Side-chain edits to a minibinder against Streptomyces TniQ

The starting design was a helical minibinder of 79 residues that lay against the TniQ protein of Streptomyces through its second and fourth helices. The structures and effects on binding described here all came from prediction, so they are presumably reasonable guesses but were never measured.

Target sequence, possibly a single domain of the protein: MPPRQPLPRTVSLFHNETLDSFLHRLAAANHLPADQLLPLLKIRRTKKTPANTLLEPLAAAAGVRQRALELALPEFLDVDTDSDAIDKPGTIGRPRSALHTAIQRPACRRCTHAAGITMPVTCWTTHDRNVCLRHRLWIGNGIANADEQVDISRLPDTLRAQRHHRNLVARVG

Starting binder: MDKEFEEVKKEFKKRFGKEFGDAIFFLMYEGGNMDEKERKDFAKKMKEVNKEAEKNPKFTFADALKELFKFLEDYKEKK

Predicted complex (target, then binder):
Amino acid sequence: MPPRQPLPRTVSLFHNETLDSFLHRLAAANHLPADQLLPLLKIRRTKKTPANTLLEPLAAAAGVRQRALELALPEFLDVDTDSDAIDKPGTIGRPRSALHTAIQRPACRRCTHAAGITMPVTCWTTHDRNVCLRHRLWIGNGIANADEQVDISRLPDTLRAQRHHRNLVARVG
Amino acid sequence: MDKEFEEVKKEFKKRFGKEFGDAIFFLMYEGGNMDEKERKDFAKKMKEVNKEAEKNPKFTFADALKELFKFLEDYKEKK
């Protein structure tokens, strides 16, 4: 009979956070080594394990709604759901291929601070997303951790170019 | 003119990797929209930063970016 009690400490969800980043934060909040969280919960994860098999047990352990966890962490998006139907005929897997071209970067430190998160957060993003426009931070190429993110509020042309670059990518896909 | 810049870019790429080149491209062409004089002055600043990095093995990519961003801020303030 498996235990179904949530862990004593919860952590808030962060949009686009990587699964490993969420597991690390959840483990740390409960004073567990990151590599011991899933074994302790009796959740098997191998490199062949589809992420969606972890969704229900992890949501239960984290004390969050399963749908909220699914929407927050991109690894839980079903790669086969509507992939051909969402993209135009002949355009392959753009929602799913976003993860194939995605990279991991530290989240904007001002975004995590505004969300009340004090632990490091790693997010899925794209190579061309160099700036957090909301908080005017360079978060992209060359930044290894959140402490290295640089305020560029006084570089408005750079902010504008990032906004324009975003619009171009969204239009052409 | 662009030969001097490309030489400095190659030296930065050796030191900090390919991602530095991509960041410089964004700053010069997407973010800064620099004219020829600005590019020459920026290239001179890049050479200064590279020499600083040679002297300090703990000098990071982020340190280099921070100095270049400060240069750009000051450059715009003087216009």

Throughout, residues numbered up to 79 belong to the binder and those above 100 to the target. On helix 2, E19 lay against N141, A23 against W138, and F26 against W138, T158, A161 and Q162. On helix 4, F61 met N141 and G142, A62 met E148, and L65 met W138, while F69 occupied a hydrophobic patch formed by W138, V150, I152 and L155. Near the end of that helix, E73 and E77 formed salt bridges with R154, and K76 formed one with D157.

Step 1. The edits E19L+E73D were made together. E19 had rested against N141, and E73 had lain along R154 and L155 while pairing with the arginine's charge. The variant was predicted to bind more weakly than the starting design and was dropped. It could not be placed reliably on the target. Aspartate may have been too short to cover L155, or leucine may have suited the polar N141 poorly, but the two effects could not be separated.

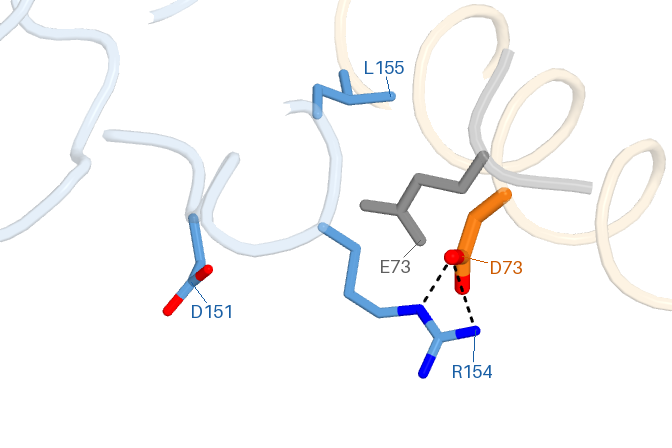
The binder's E73D is shown with the old side chain in gray, the new one in orange, and target residues D151, R154 and L155 in blue. Here and below, any dashes link polar atoms that lie close in one sampled model; the text counts only contacts that most of the models share.

Step 2. F69L replaced the helix 4 aromatic ring that contacted W138, V150, I152 and L155. This edit was predicted to impair binding, and the starting design was retained. No dependable binding arrangement emerged. Since leucine is also hydrophobic, the result suggested that this patch was sensitive to the shape of the side chain filling it.

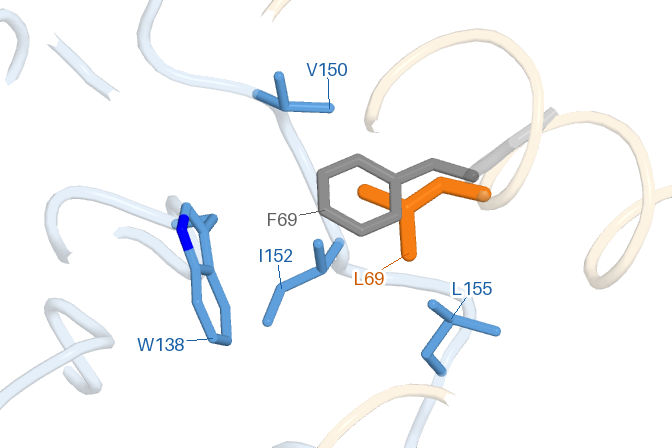
F69L is shown among target residues W138, V150, I152 and L155.

Step 3. E73I exchanged the glutamate that touched L155 and formed a salt bridge with R154 for a branched hydrocarbon. The resulting binder was predicted to bind more tightly and became the best design so far. I73 kept contact with both target residues without the salt bridge. Elsewhere, F26 gained L168 and A23 lost W138. Covering L155 and the aliphatic stem of R154 was probably worth more than an exposed charge pair, particularly as E77 could still pair with the arginine.

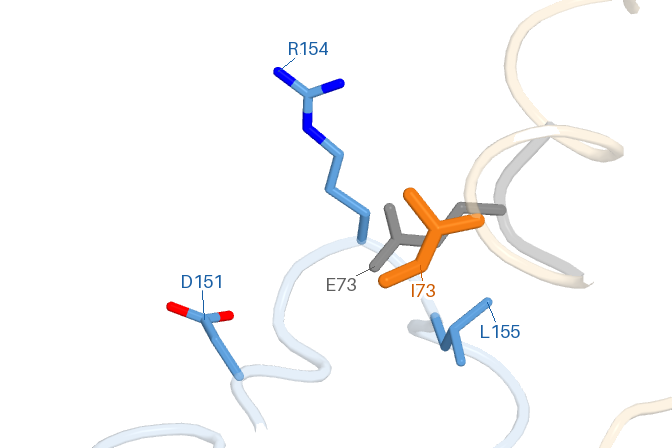
E73I is shown beside target residues D151, R154 and L155.

Step 4. The next variant carried K18P+D22A+L27S+F69L. On helix 2, K18 and D22 had made no lasting contact with the target, whereas L27 had touched N130, W138 and A161. F69 had filled its hydrophobic patch. The combination was predicted to destabilize the complex severely and was discarded. Its position on the target was uncertain. F69L had already been unfavorable alone, serine removed a nonpolar surface from W138, and proline can disrupt a helix, so several causes were plausible.

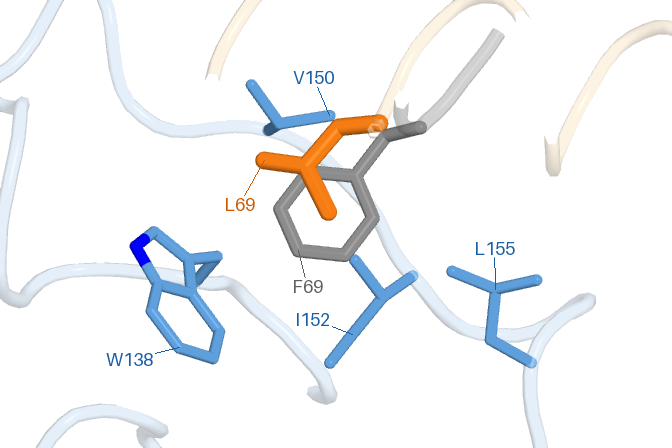
F69L, one edit of this set, is shown with target residues W138, V150, I152 and L155.

Step 5. E19D+L27I+G31N+F61K altered both contacting helices. E19 had only grazed N141, and G31 had grazed D157, T158 and A161. L27 had lain against N130, W138 and A161, and F61 against N141 and G142. Binding was predicted to improve greatly, and all four edits were carried forward. I27 now contacted W138, A161 and Q162, N31 rested on A161, and K61 on G142, while D19 brushed H127 and N141. In addition, F20 reached G142 and A23 met W138 and N141, although F26 lost L168. Helix 2 appeared to have settled more snugly along the target, but no single edit could be credited.

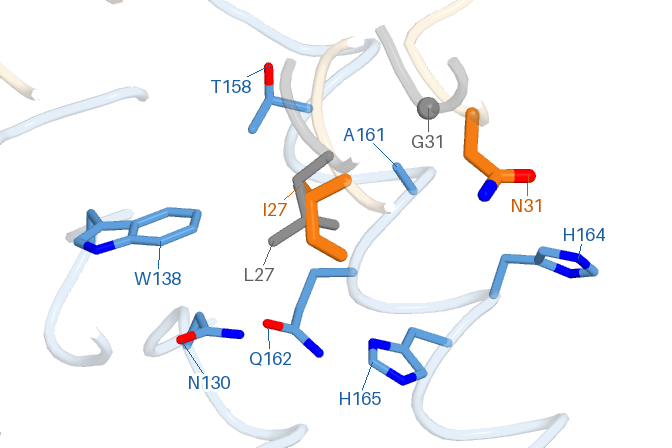
L27I and G31N are shown with target residues N130, W138, T158, A161, Q162, H164 and H165.

Step 6. D22L placed a hydrophobic side chain at a helix 2 position where aspartate had no persistent partner on the target. The edited binder was predicted to bind much more weakly and was not kept. L22 found no regular partner either. D19 gained a backbone hydrogen bond to N141, but contacts were lost between F20 and G142, I27 and A161, and A62 and E148. The effect therefore seemed indirect, perhaps reflecting a change in how the binder was seated.

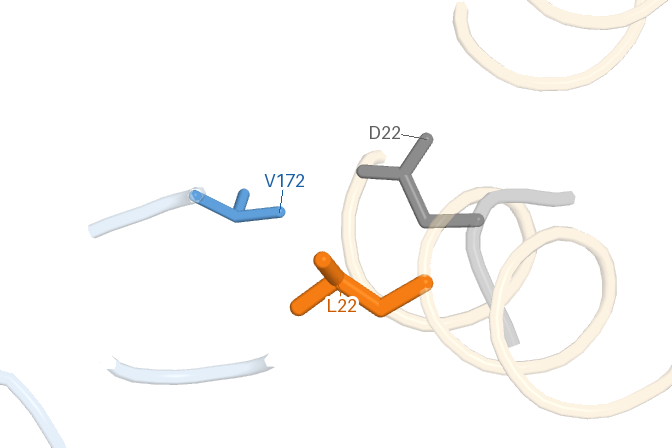
D22L is shown near target residue V172.

Step 7. K76Y substituted an aromatic ring for the helix 4 lysine that formed a salt bridge with D157. It was predicted to destabilize the complex, so the step 5 design remained the best design so far. Y76 made no sustained contact with the target. Unlike the exchange at position 73, this one gave up a charge pair and gained no packing in return, which probably accounted for the loss.

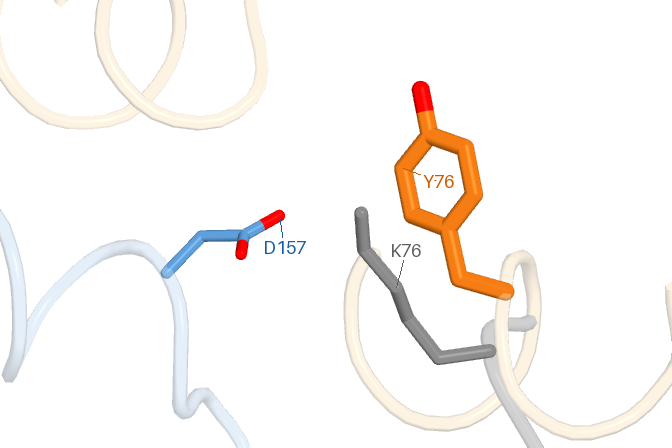
K76Y is shown beside target residue D157.

Step 8. I24V shortened a helix 2 side chain that had no consistent contact with the target. Predicted binding was essentially unchanged, and I24 was retained. V24 likewise stayed clear of the target, so the missing methyl group apparently mattered little in this design.

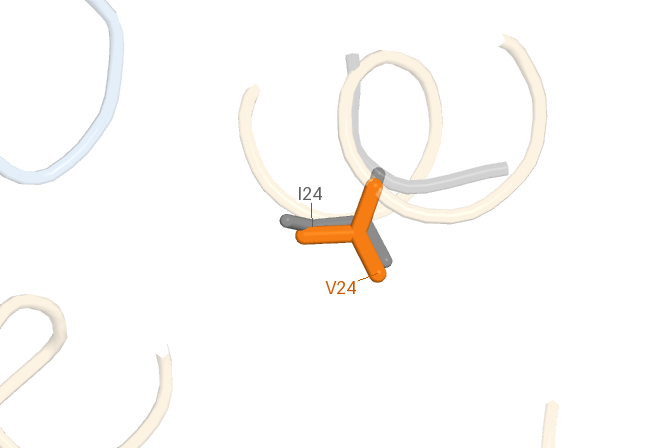
I24V is shown with no target residue close enough to be drawn.

Step 9. F26L+N33Y+L72Y+I73V changed residues on both helices and in the loop after helix 2. By this stage F26 lay against H165, N33 against D157, L72 against L155, and I73 against R154 and L155. A large drop in binding strength was predicted, and the set was rejected. The variant had no well-defined placement. Tyrosine at 72 may have crowded L155, and the smaller residues at 26 and 73 may have left gaps, although none of these edits was tested alone.

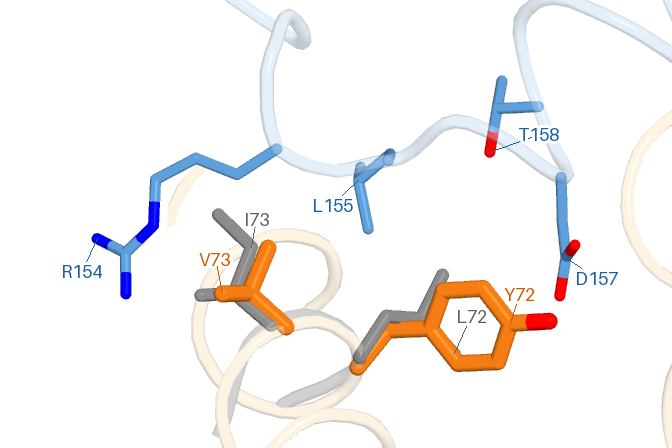
I73V and L72Y are shown with target residues R154, L155, D157 and T158.

Step 10. In I27V+K66S+F69N+E77I, the replaced I27 had contacted W138, A161 and Q162, and K66 had brushed V150. F69 had covered W138, V150, I152 and L155, and E77 had paired with R154. Together the edits were predicted to impair binding severely, and none was adopted. V27 exchanged A161 for T158, S66 still brushed V150, and I77 only skimmed R154. N69 kept V150 and formed a hydrogen bond to the backbone of D151, but left the rest of the patch. I24 gained W138, and L65 shifted from G142 and I143 toward V150. The new hydrogen bond probably could not make up for the lost hydrophobic cover and salt bridge.

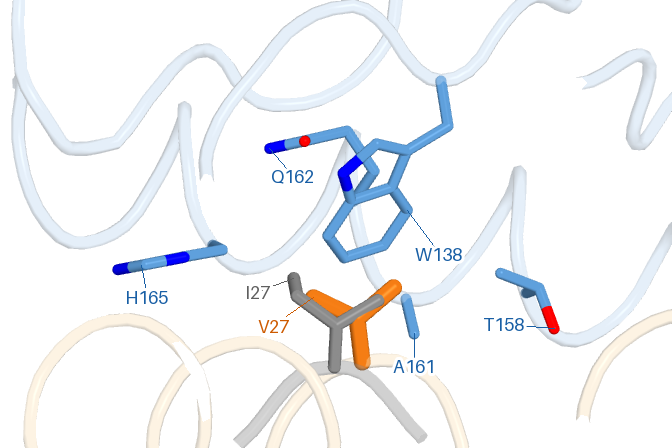
I27V is shown with target residues W138, T158, A161, Q162 and H165.

Step 11. K61H+F69I changed two positions on helix 4, where K61 had rested on G142 and F69 had contacted W138, V150, I152 and L155. The pair was predicted to stabilize the complex, giving a new best design so far. H61 remained on G142, and I69 kept V150, I152 and L155 while releasing W138. I24 now reached that tryptophan, and L65 lost G142. Isoleucine may have fitted the aliphatic part of the patch in a way that leucine had not in step 2. However, the surrounding design had changed since then, and H61 may have supplied some or all of the gain.

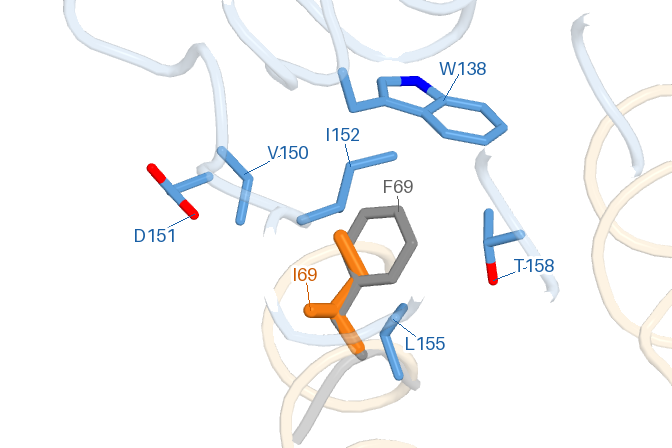
F69I is shown with target residues W138, V150, D151, I152, L155 and T158.

Step 12. H61Q+I69F+I73E+K76F combined two new residues with two returns to the starting sequence. H61 had touched G142, I69 had touched V150, I152 and L155, I73 had touched R154 and L155, and K76 had paired with D157. This variant was predicted to bind far more weakly and was set aside. Q61 formed a hydrogen bond to the backbone of G142, D19 gained a backbone hydrogen bond to N141, F69 regained W138, and E73 recovered its salt bridge. F76, however, had no stable partner, and M28 lost W138. Steps 3 and 7 pointed to positions 73 and 76 as likely contributors to the decline, which the added polar bonds did not prevent.

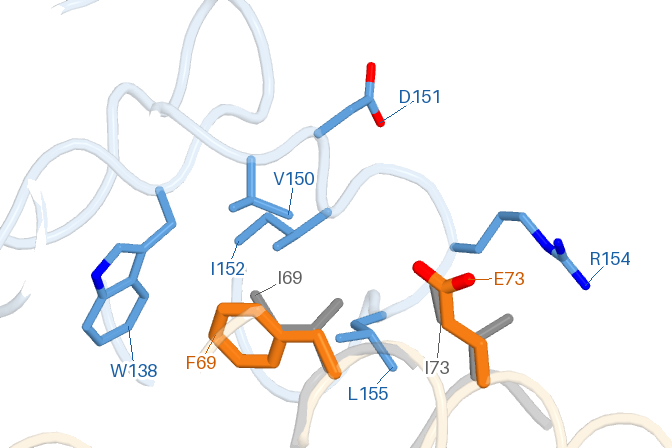
I69F and I73E are shown with target residues W138, V150, D151, I152, R154 and L155.

Step 13. D22L was applied to the step 11 design, in which D22 still made no regular contact with the target. It was again predicted to impair binding severely, and the aspartate stayed. This time no reliable complex was obtained. The contacts did not explain the result, although a charged residue here may have helped the binder keep its own shape or orientation.

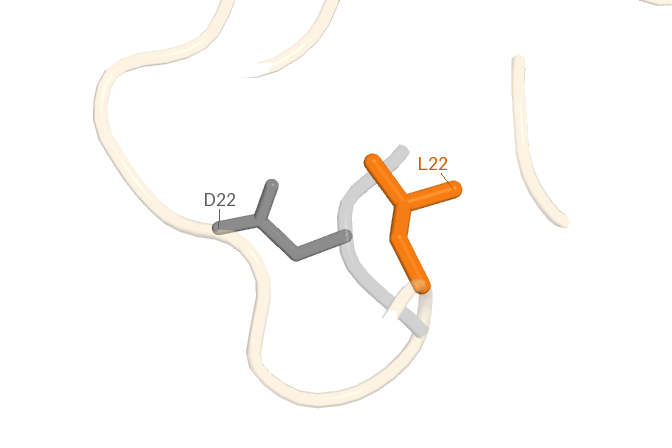
D22L is shown without target residues, none being close enough to draw.

Step 14. I27V+L65I altered two side chains that met at W138. I27 had also touched N130, T158 and A161, and L65 had also touched I143. The complex was predicted to be strongly destabilized, and both edits were discarded. V27 contacted only T158 and Q162, while I65 kept W138 but lost I143. The shorter valine and the differently branched isoleucine probably loosened the packing around the tryptophan, in unknown proportions.

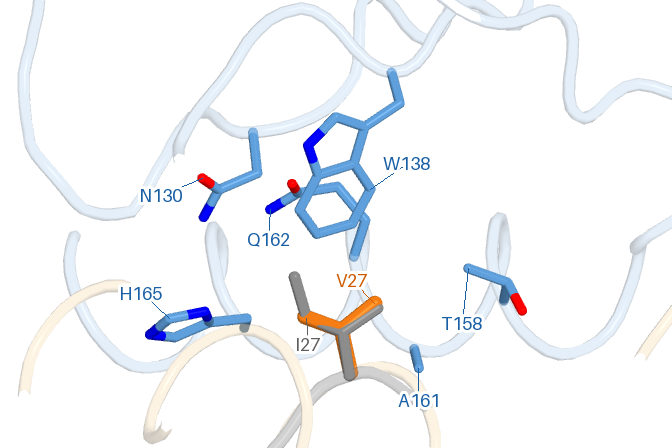
I27V is shown with target residues N130, W138, T158, A161, Q162 and H165.

Step 15. F26M+N31Y+I73M+K76L replaced residues that had contacted, respectively, H165, A161, the R154 and L155 pair, and D157. Much weaker binding was predicted, which left the best design so far unchanged. The variant could not be positioned with any certainty. Leucine could not preserve the salt bridge to D157, and tyrosine may have been too bulky beside A161, but the individual effects remained unresolved.

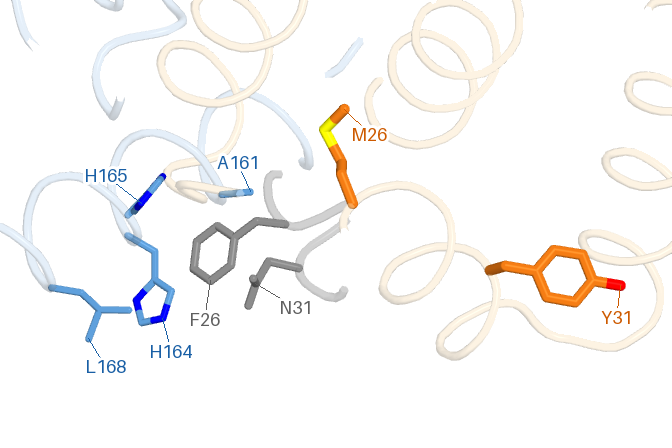
F26M and N31Y are shown laid onto the earlier design's pose, with target residues A161, H164, H165 and L168.

Step 16. K79N changed the binder's C-terminal residue, which had no lasting contact with the target. The edit was predicted to impair binding and was not adopted. N79 also stayed away from the target, so the contacts offered no explanation.

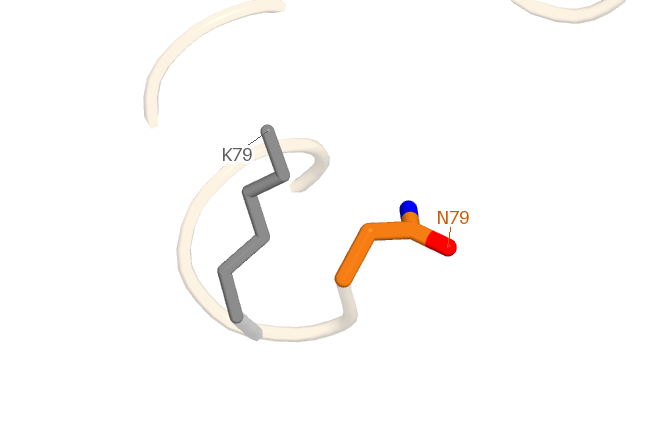
K79N is shown with no target residue near enough to appear.

The best design overall was that of step 11, which differed from the start by E19D+L27I+G31N+F61H+F69I+E73I. It was predicted to bind far more tightly than the starting design, and its interface was modelled with confidence.

Final binder: MDKEFEEVKKEFKKRFGKDFGDAIFFIMYENGNMDEKERKDFAKKMKEVNKEAEKNPKFTHADALKELIKFLIDYKEKK

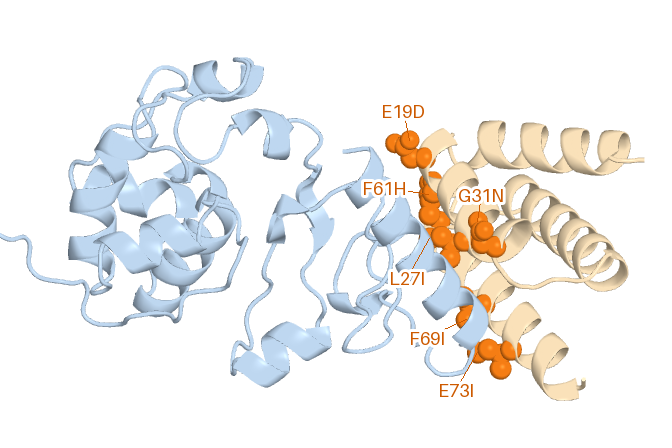
The whole final complex is shown with the target in pale blue, the binder in pale orange, and the side chains that differ from the start as orange spheres.

The predictions favored a binder that surrounded the target's W138 with nonpolar side chains, here A23, I24, I27, M28 and L65, and covered the neighboring V150, I152 and L155 with I69, L72 and I73. Isoleucine at 73 was preferred to glutamate despite the lost salt bridge. Position 69 accommodated phenylalanine or isoleucine, whereas variants with leucine or asparagine fared poorly. Around this core, F20 and H61 lay on the target loop at G142, whose backbone formed a hydrogen bond with that of A62, while F26 met H165 and N31 met A161. At the edge, the favored design kept complementary charges, with K76 facing D157 and E77 facing R154.

The predictions argued against giving up the lysine at 76 or placing leucine at 22. With less certainty, because these edits came in groups, they also disfavored shortening I27 and putting tyrosine at 31 or 72. Finally, D22 and K79 showed that a residue without a lasting target contact could still matter to predicted binding.